Engineer: The target is chaperone modulatory protein cbpM from Thiomonas: MNAPSNANAAPLVGVVLEEQIDITVDQVCALCRVERTQIVHLVEEGVIDPMQPASAVAQWRFSGEALARARRAVRLQRELELNPAAAALVLDLLDEIAALREALRR

The starting nanobody, numbered sequentially along its chain, is: QVQLQESGGGLVQPGGSLRLSCAASGFTFDLPLMSWVRQAPGEGREWVSSIFWGTGRTYYADSVKGRFTIARDNVKNTLYLLMDSLKSDDTAVYYCAREEVLPSGSIDSWGQGTQVTVSS

A model of the two together, with the target as the first chain:
């Protein structure tokens, strides 16, 4: 029996939690409601990267920023029926647009 | 079924270079991640480098970054490891491996390995 159960009871807290916790592939899958192969496709296309690459997918760990990006990618794929490569391109373009808009406000 | 056969190992002096090859067949899966793994005498297996076959996206262990290059040739269905600036610590049997992406996440295919020996 595991004495500390705080991890099992920890609430999902938006951006702060995602930035501070190493996240397994299975956790990303559960939070995005996708299969492991879909997360591997996102890594293959460079949408997200594991924090420490390794040969075994089960050993991959992701940042909260990677989780947030995966959620956006999955949403784009569902809403626009995009394959992973197209979702990667769209996300890159949206990042560029946001950066340009921020630069213009300055 | 995936079948893997490594070649290109040998004896080389420190600072030398080698190119390892791995002939791969049976690639029918959507997301093959191919890896080089090495095992020095009396030690466990150590991951060296990986490549996604479809996109060519690569990853390297810190111990080899900048010295080793993983590559693949889709036409010849062959995985390569270009090793430069070899050190005695690189002495090992080198295996190519394919990781099954399914929920098990285990390596499901290995070659027989090729010996790399770095000595003066």
């Amino acid at each position: 029996m595991n004495a500390p159960s705080n991890a099992n009871a920890a609430p999902l807290v938006g951006v702060v939690l995602e930035e501070q916790i190493d996240i397994t592939v299975d956790q990303v899958c559960a939070l995005c409601r996708v299969e492991r192969t879909q997360i591997v496709h996102l890594v293959e296309e460079g949408v997200i990267d594991p924090m420490q690459p390794a040969s075994a997918v089960a050993q991959w760990r992701f940042s909260g920023e990677a989780l947030a990006r995966a959620r956006r990618a999955v949403r784009l794929q569902r809403e626009l029926e995009l394959n992973p490569a197209a979702a990667a391109l769209v996300l890159d373009l949206l990042d560029e647009i946001a950066a340009l808009r921020e630069a213009l406000r300055r | 079924q995936v079948q893997l056969q490594e070649s290109g190992g040998g004896l080389v002096q420190p600072g030398g270079s080698l190119r390892l090859s791995c002939a791969a067949s049976g690639f029918t899966f959507d997301l093959p991640l191919m890896s080089w793994v090495r095992q020095a005498p009396g030690e466990g297996r150590e991951w060296v480098s990986s490549i996604f076959w479809g996109t060519g996206r690569t990853y390297y262990a810190d111990s080899v970054k900048g010295r080793f290059t993983i590559a693949r040739d889709n036409v010849k269905n062959t995985l390569y490891l270009l090793m430069d600036s070899l050190k005695s610590d690189d002495t090992a049997v080198y295996y190519c491996a394919r990781e099954e992406v399914l929920p098990s996440g285990s390596i499901d295919s290995w070659g027989q390995g090729t010996q790399v020996t770095v000595s003066s």

Analyst: Every structure and binding outcome here is computed, not measured.

Engineer: What does G54S+V101I do to binding?

Analyst: It strengthens predicted binding. In CDR2, Gly54 only grazes target Glu44, whereas serine's hydroxyl allows a hydrogen bond. In CDR3, the larger Ile101 keeps valine's contact with target Val40 and also reaches Thr37. Either could supply the gain, and both enter the working design.

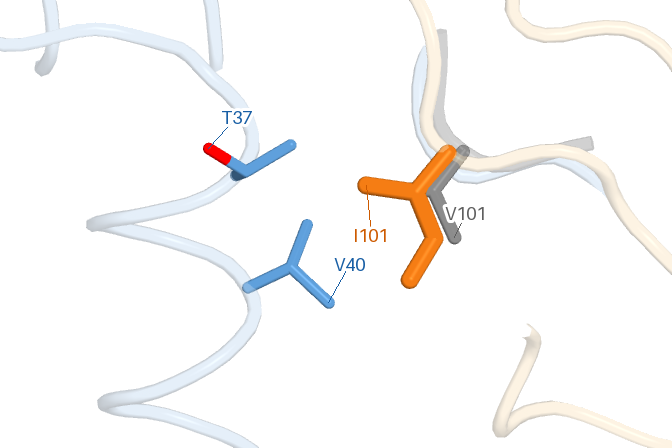
V101I beside target Thr37 and Val40, with the old side chain gray, the new one orange and target residues blue. Dashes in these pictures mark polar contacts in a single prediction; the description keeps to bonds found in a majority of the models.

Engineer: F52M+R57S: good idea or bad idea for binding?

Analyst: Bad idea; predicted binding drops sharply. In CDR2, Phe52 rests against target Val40, Val43, Glu44 and Trp60, while the binder's Arg57 forms a salt bridge with target Asp49. The variant has no reliable placement, plausibly because it gives up both the aromatic ring and the charge pair.

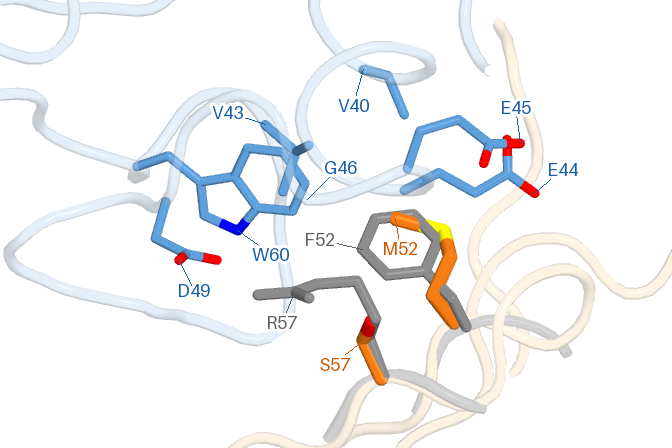
F52M+R57S overlaid on the earlier pose, near target Val40, Asp49 and Trp60.

Engineer: Might S50K+F52N be expected to bind more poorly?

Analyst: Yes, far poorer binding is expected, with no dependable pose. Asparagine puts a small polar group where the binder's Phe52 covers a largely hydrophobic patch. Lysine may also be too long where the binder's Ser50 skims target Ala54 and Ser55.

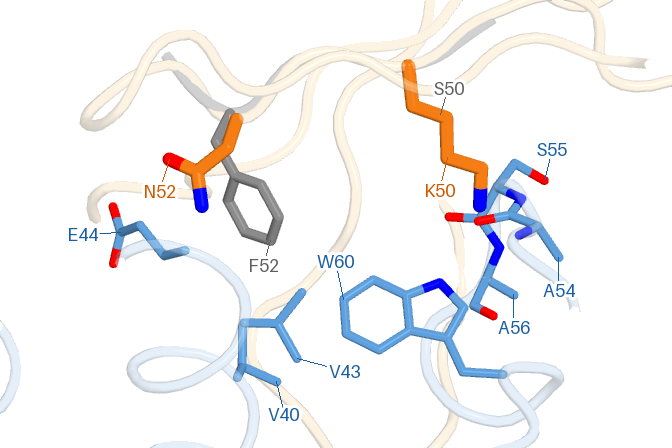
S50K+F52N overlaid on the earlier pose, near target Val40, Ser55 and Trp60.

Engineer: How does S54Y+L102D affect binding?

Analyst: It greatly weakens modelled binding, leaving the new contacts uncertain. Before the changes, Ser54 hydrogen-bonds to target Glu44, and CDR3's Leu102 only brushes target Arg36. Tyrosine may be too bulky for the serine's site, though this pair cannot separate the two effects.

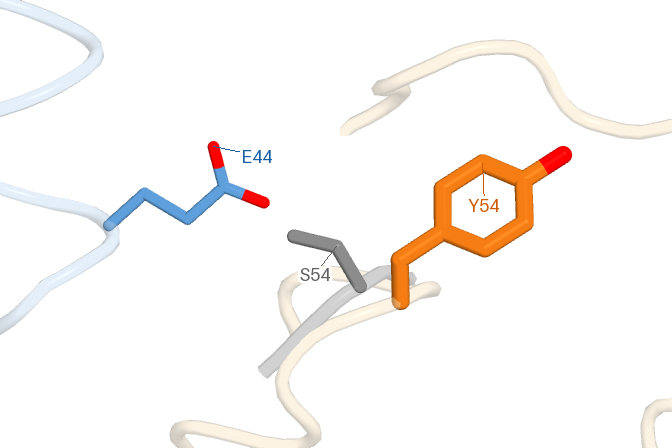
S54Y beside target Glu44.

Engineer: Is F52I+E99L a good or bad idea?

Analyst: Bad; predicted affinity falls steeply, and no trustworthy pose emerges. Isoleucine stays hydrophobic but lacks the broad face of the binder's Phe52. In CDR3, Glu99 lies against target Ala56 and Val57 and hydrogen-bonds to their backbone, which a leucine side chain cannot do. Either loss could matter.

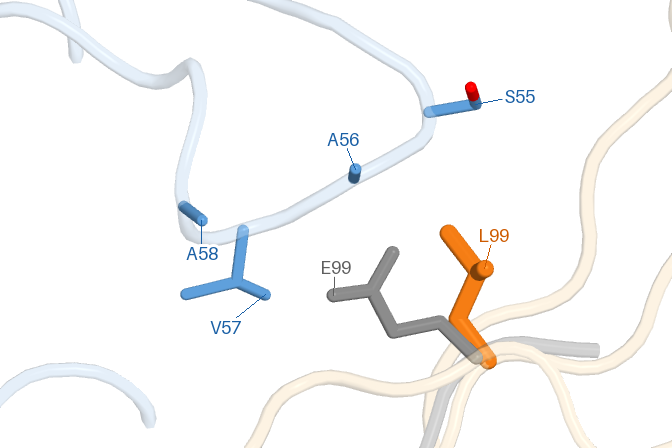
E99L overlaid on the earlier pose, near target Ala56 and Val57.

Engineer: Might I101L+L102R bind more poorly?

Analyst: No; it is predicted to bind better. Leu101 retains target Thr37 and Val40 and adds Val57, perhaps because its branching fits better. The binder's Arg102 hydrogen-bonds through its backbone to target Arg36, which Leu102 hardly reaches. The binder's Ser35 also gains contact with target Ser55. Both changes join the working design.

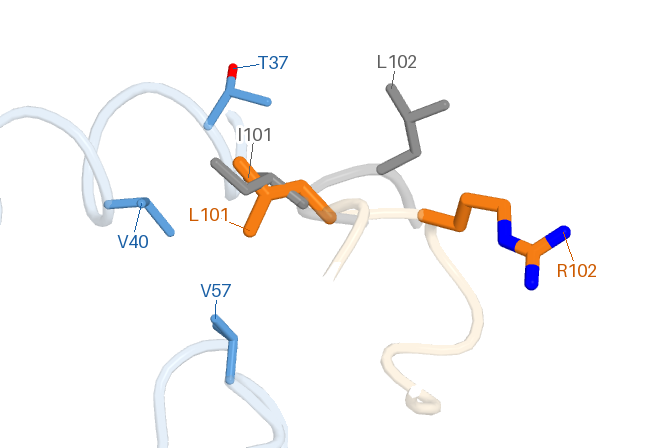
I101L+L102R with target Thr37, Val40 and Val57.

Engineer: What does Y59S+R102S do?

Analyst: It weakens predicted binding severely, with no settled pose. CDR2's Tyr59 lies against target Val43, Asp49, Pro50 and Pro53 and hydrogen-bonds to Asp49. Aromatic rings pack well on prolines, and serine is probably too short to substitute. The binder's Arg102 bonds through its backbone, so its side chain may matter less.

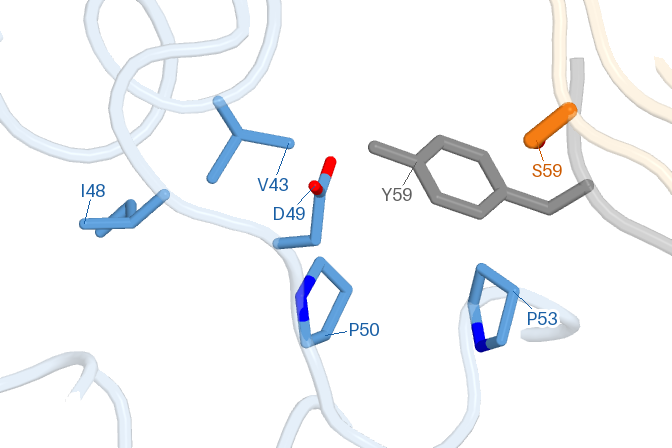
Y59S near target Asp49, Pro50 and Pro53.

Engineer: Y59I+L101T: good idea or bad?

Analyst: Bad; computed binding is far weaker, and the placement is unclear. Isoleucine lacks the ring and hydroxyl that Tyr59 offers the target loop. Threonine is shorter and more polar than Leu101, which probably suits target Val40 and Val57 less well.

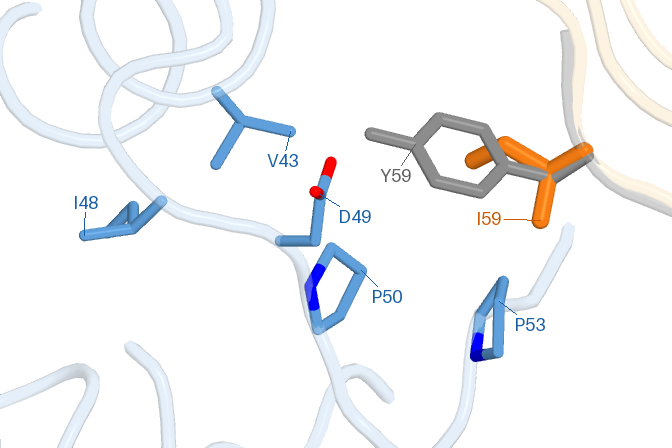
Y59I overlaid on the earlier pose, near target Asp49, Pro50 and Pro53.

Engineer: Would L33I+R102Y be expected to bind more poorly?

Analyst: Yes, poorer binding is expected. CDR1 position 33 touches target Trp60 with either side chain. The binder's Tyr102 rests on target Thr37, and the backbone bond to target Arg36 passes to the binder's Ser104. The binder's Ser35 loses target Ser55. These exchanges don't clearly explain the decline.

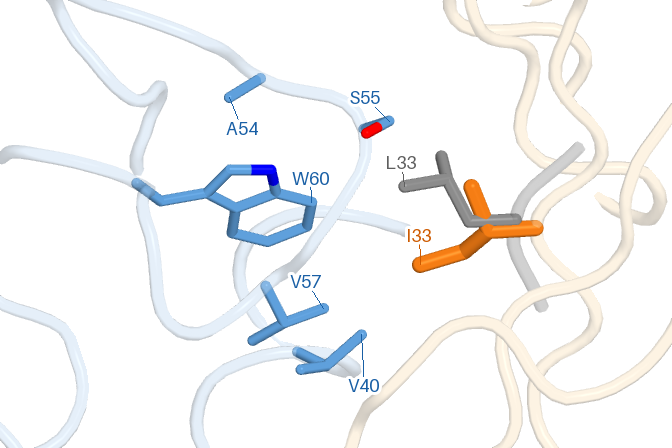
L33I near target Val40, Val57 and Trp60.

Engineer: What happens to binding with L33F+R57L?

Analyst: It is predicted to weaken greatly, with no convincing pose. Leucine cannot keep Arg57's salt bridge to target Asp49, and phenylalanine may crowd the spot where the binder's Leu33 meets target Trp60.

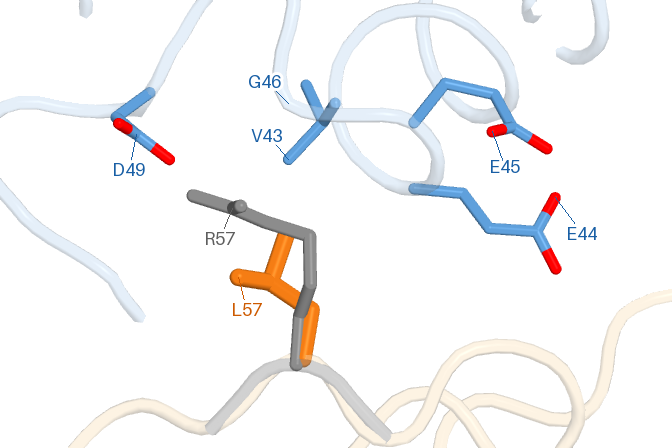
R57L overlaid on the earlier pose, near target Gly46 and Asp49.

Engineer: R102D+D108S: good or bad for binding?

Analyst: Good; predicted affinity rises, and both changes enter the working design. The contacts don't explain it: Asp102 loses the backbone bond to target Arg36, and CDR3 position 108 has no lasting contact before or after. Removing a positive charge near target Arg36 might help, but that is conjecture.

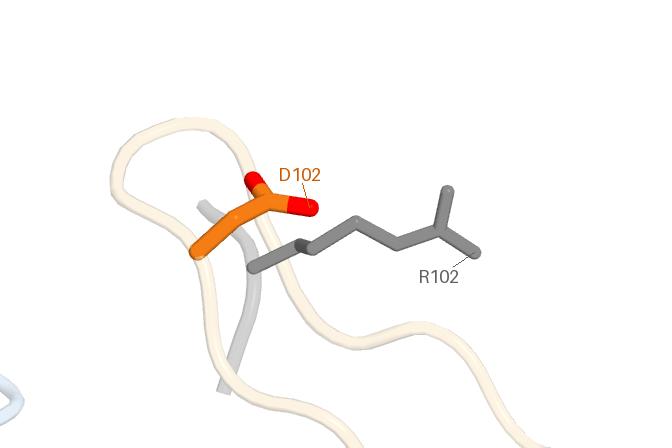
R102D, with no target residue close enough to draw.

Engineer: Might F29S+L101I bind less well?

Analyst: Yes, weaker binding is predicted, though the contacts don't show why. Ile101 keeps target Arg36, Thr37 and Val40 and adds Val57, which Leu101 no longer reaches in the working design. The binder's Ser106 gains a hydrogen bond to target Arg36. CDR1 position 29 makes no stable contact either way, but phenylalanine might support that loop's fold.

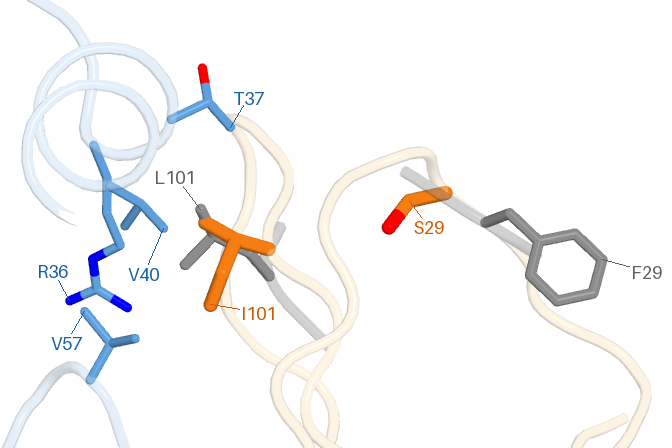
F29S+L101I with target Arg36, Thr37, Val40 and Val57.

Engineer: What does T55Y+S106E do to binding?

Analyst: It sharply weakens modelled binding, leaving no reliable pose. CDR2's Thr55 sits against target Glu44 and hydrogen-bonds to its backbone, a close fit that tyrosine may be too large to copy. CDR3's Ser106 only skims target Arg36, and glutamate's effect there is unclear.

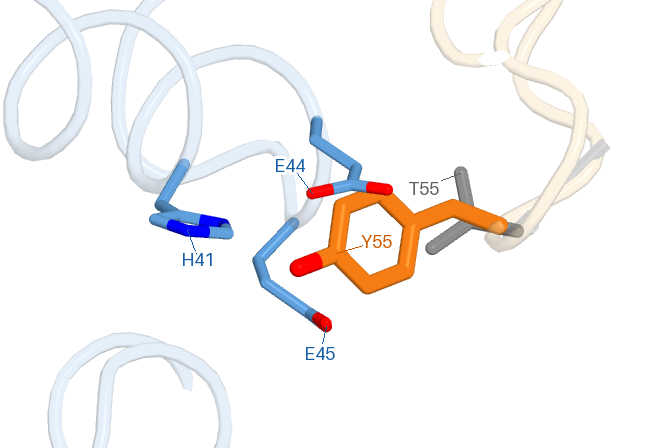
T55Y overlaid on the earlier pose, near target His41, Glu44 and Glu45.

Engineer: T58A+S106V: good idea or bad?

Analyst: Neither, really. Predicted binding holds steady, and the working design stays as it is. CDR2 position 58 has no persistent contact with either side chain, and Val106 grazes target Arg36 as serine does. The binder's Glu99 loses its packing against target Val57 at no evident net cost.

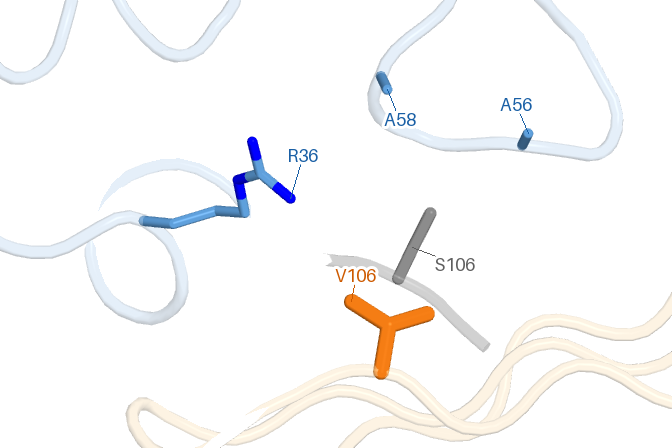
S106V near target Arg36, Ala56 and Ala58.

Engineer: Might T55N+E99L bind more poorly?

Analyst: Yes, much poorer binding is expected, and the pose is unresolved. Asparagine can hydrogen-bond but may miss Thr55's geometry against target Glu44. Leucine removes Glu99's carboxylate from beside target Ala56 and Val57, where the loop backbone may prefer a polar partner.

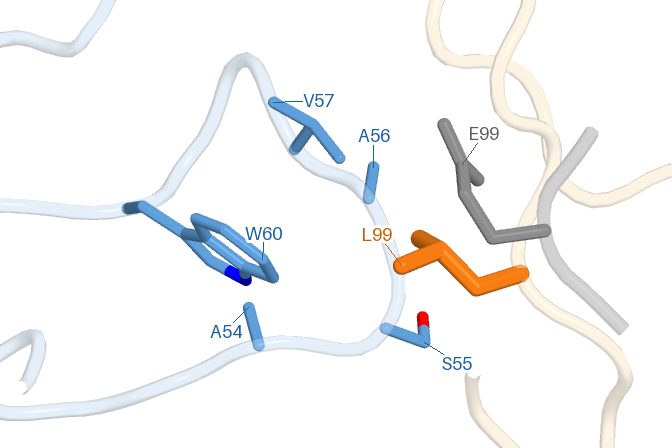
E99L near target Ala56, Val57 and Trp60.

Engineer: What does S54Y+S106T do?

Analyst: It greatly weakens predicted binding. Tyr54 merely brushes target Glu44, losing serine's hydrogen bond, while the binder's Thr106 gives up only a faint touch on target Arg36. Both designs containing Tyr54 fare far worse, suggesting that bulk there is costly.

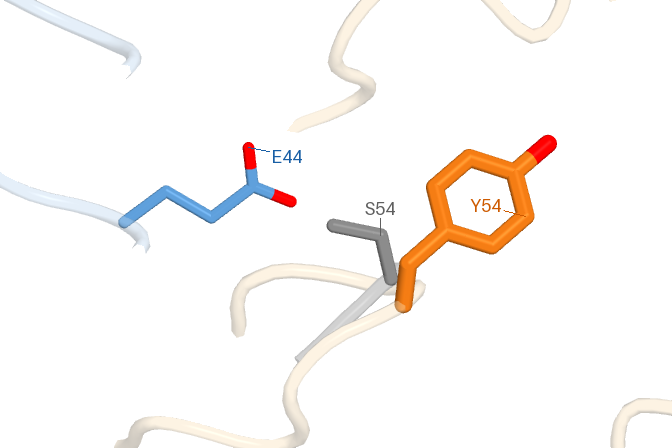
S54Y beside target Glu44.

Engineer: Which design comes out best overall?

Analyst: The one carrying G54S+V101L+L102D+D108S relative to the start. It is predicted to bind far better, with moderate confidence in its interface. Its sequence is: QVQLQESGGGLVQPGGSLRLSCAASGFTFDLPLMSWVRQAPGEGREWVSSIFWSTGRTYYADSVKGRFTIARDNVKNTLYLLMDSLKSDDTAVYYCAREELDPSGSISSWGQGTQVTVSS

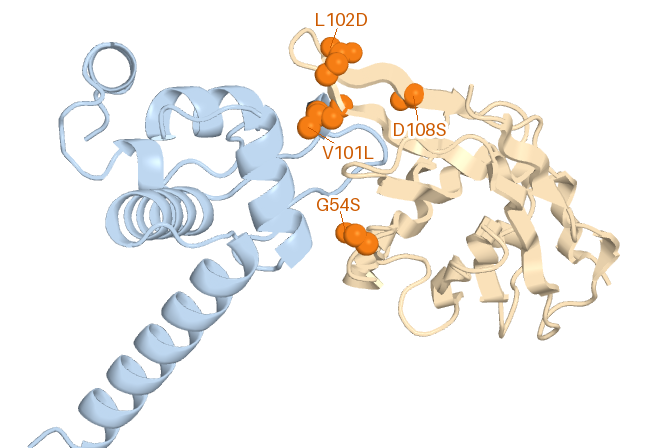
The final complex, with the target pale blue, the binder pale orange and side chains differing from the start as orange spheres.

Engineer: What does this target want from a binder?

Analyst: The predictions favor hydrophobic cover around target Val40 and Trp60, supplied by the binder's aromatic Phe52 and leucines at 31, 33 and 101. Along the target loop from Asp49 to Val57, they favor the binder's Tyr59 and framework Trp47 against the prolines, with small Ser35 and polar Glu99 farther along. Target Glu44 suits small hydrogen-bonding partners at binder positions 54 and 55, and target Asp49 suits a positive charge at binder position 57.

They disfavor designs that remove the binder's rings at 52 or 59, remove its charges at 57 or 99, or put tyrosine at 54 or 55. Binder positions 58, 102, 106 and 108 appear more open to variation. Because the changes all come in pairs, each single-position preference remains an inference.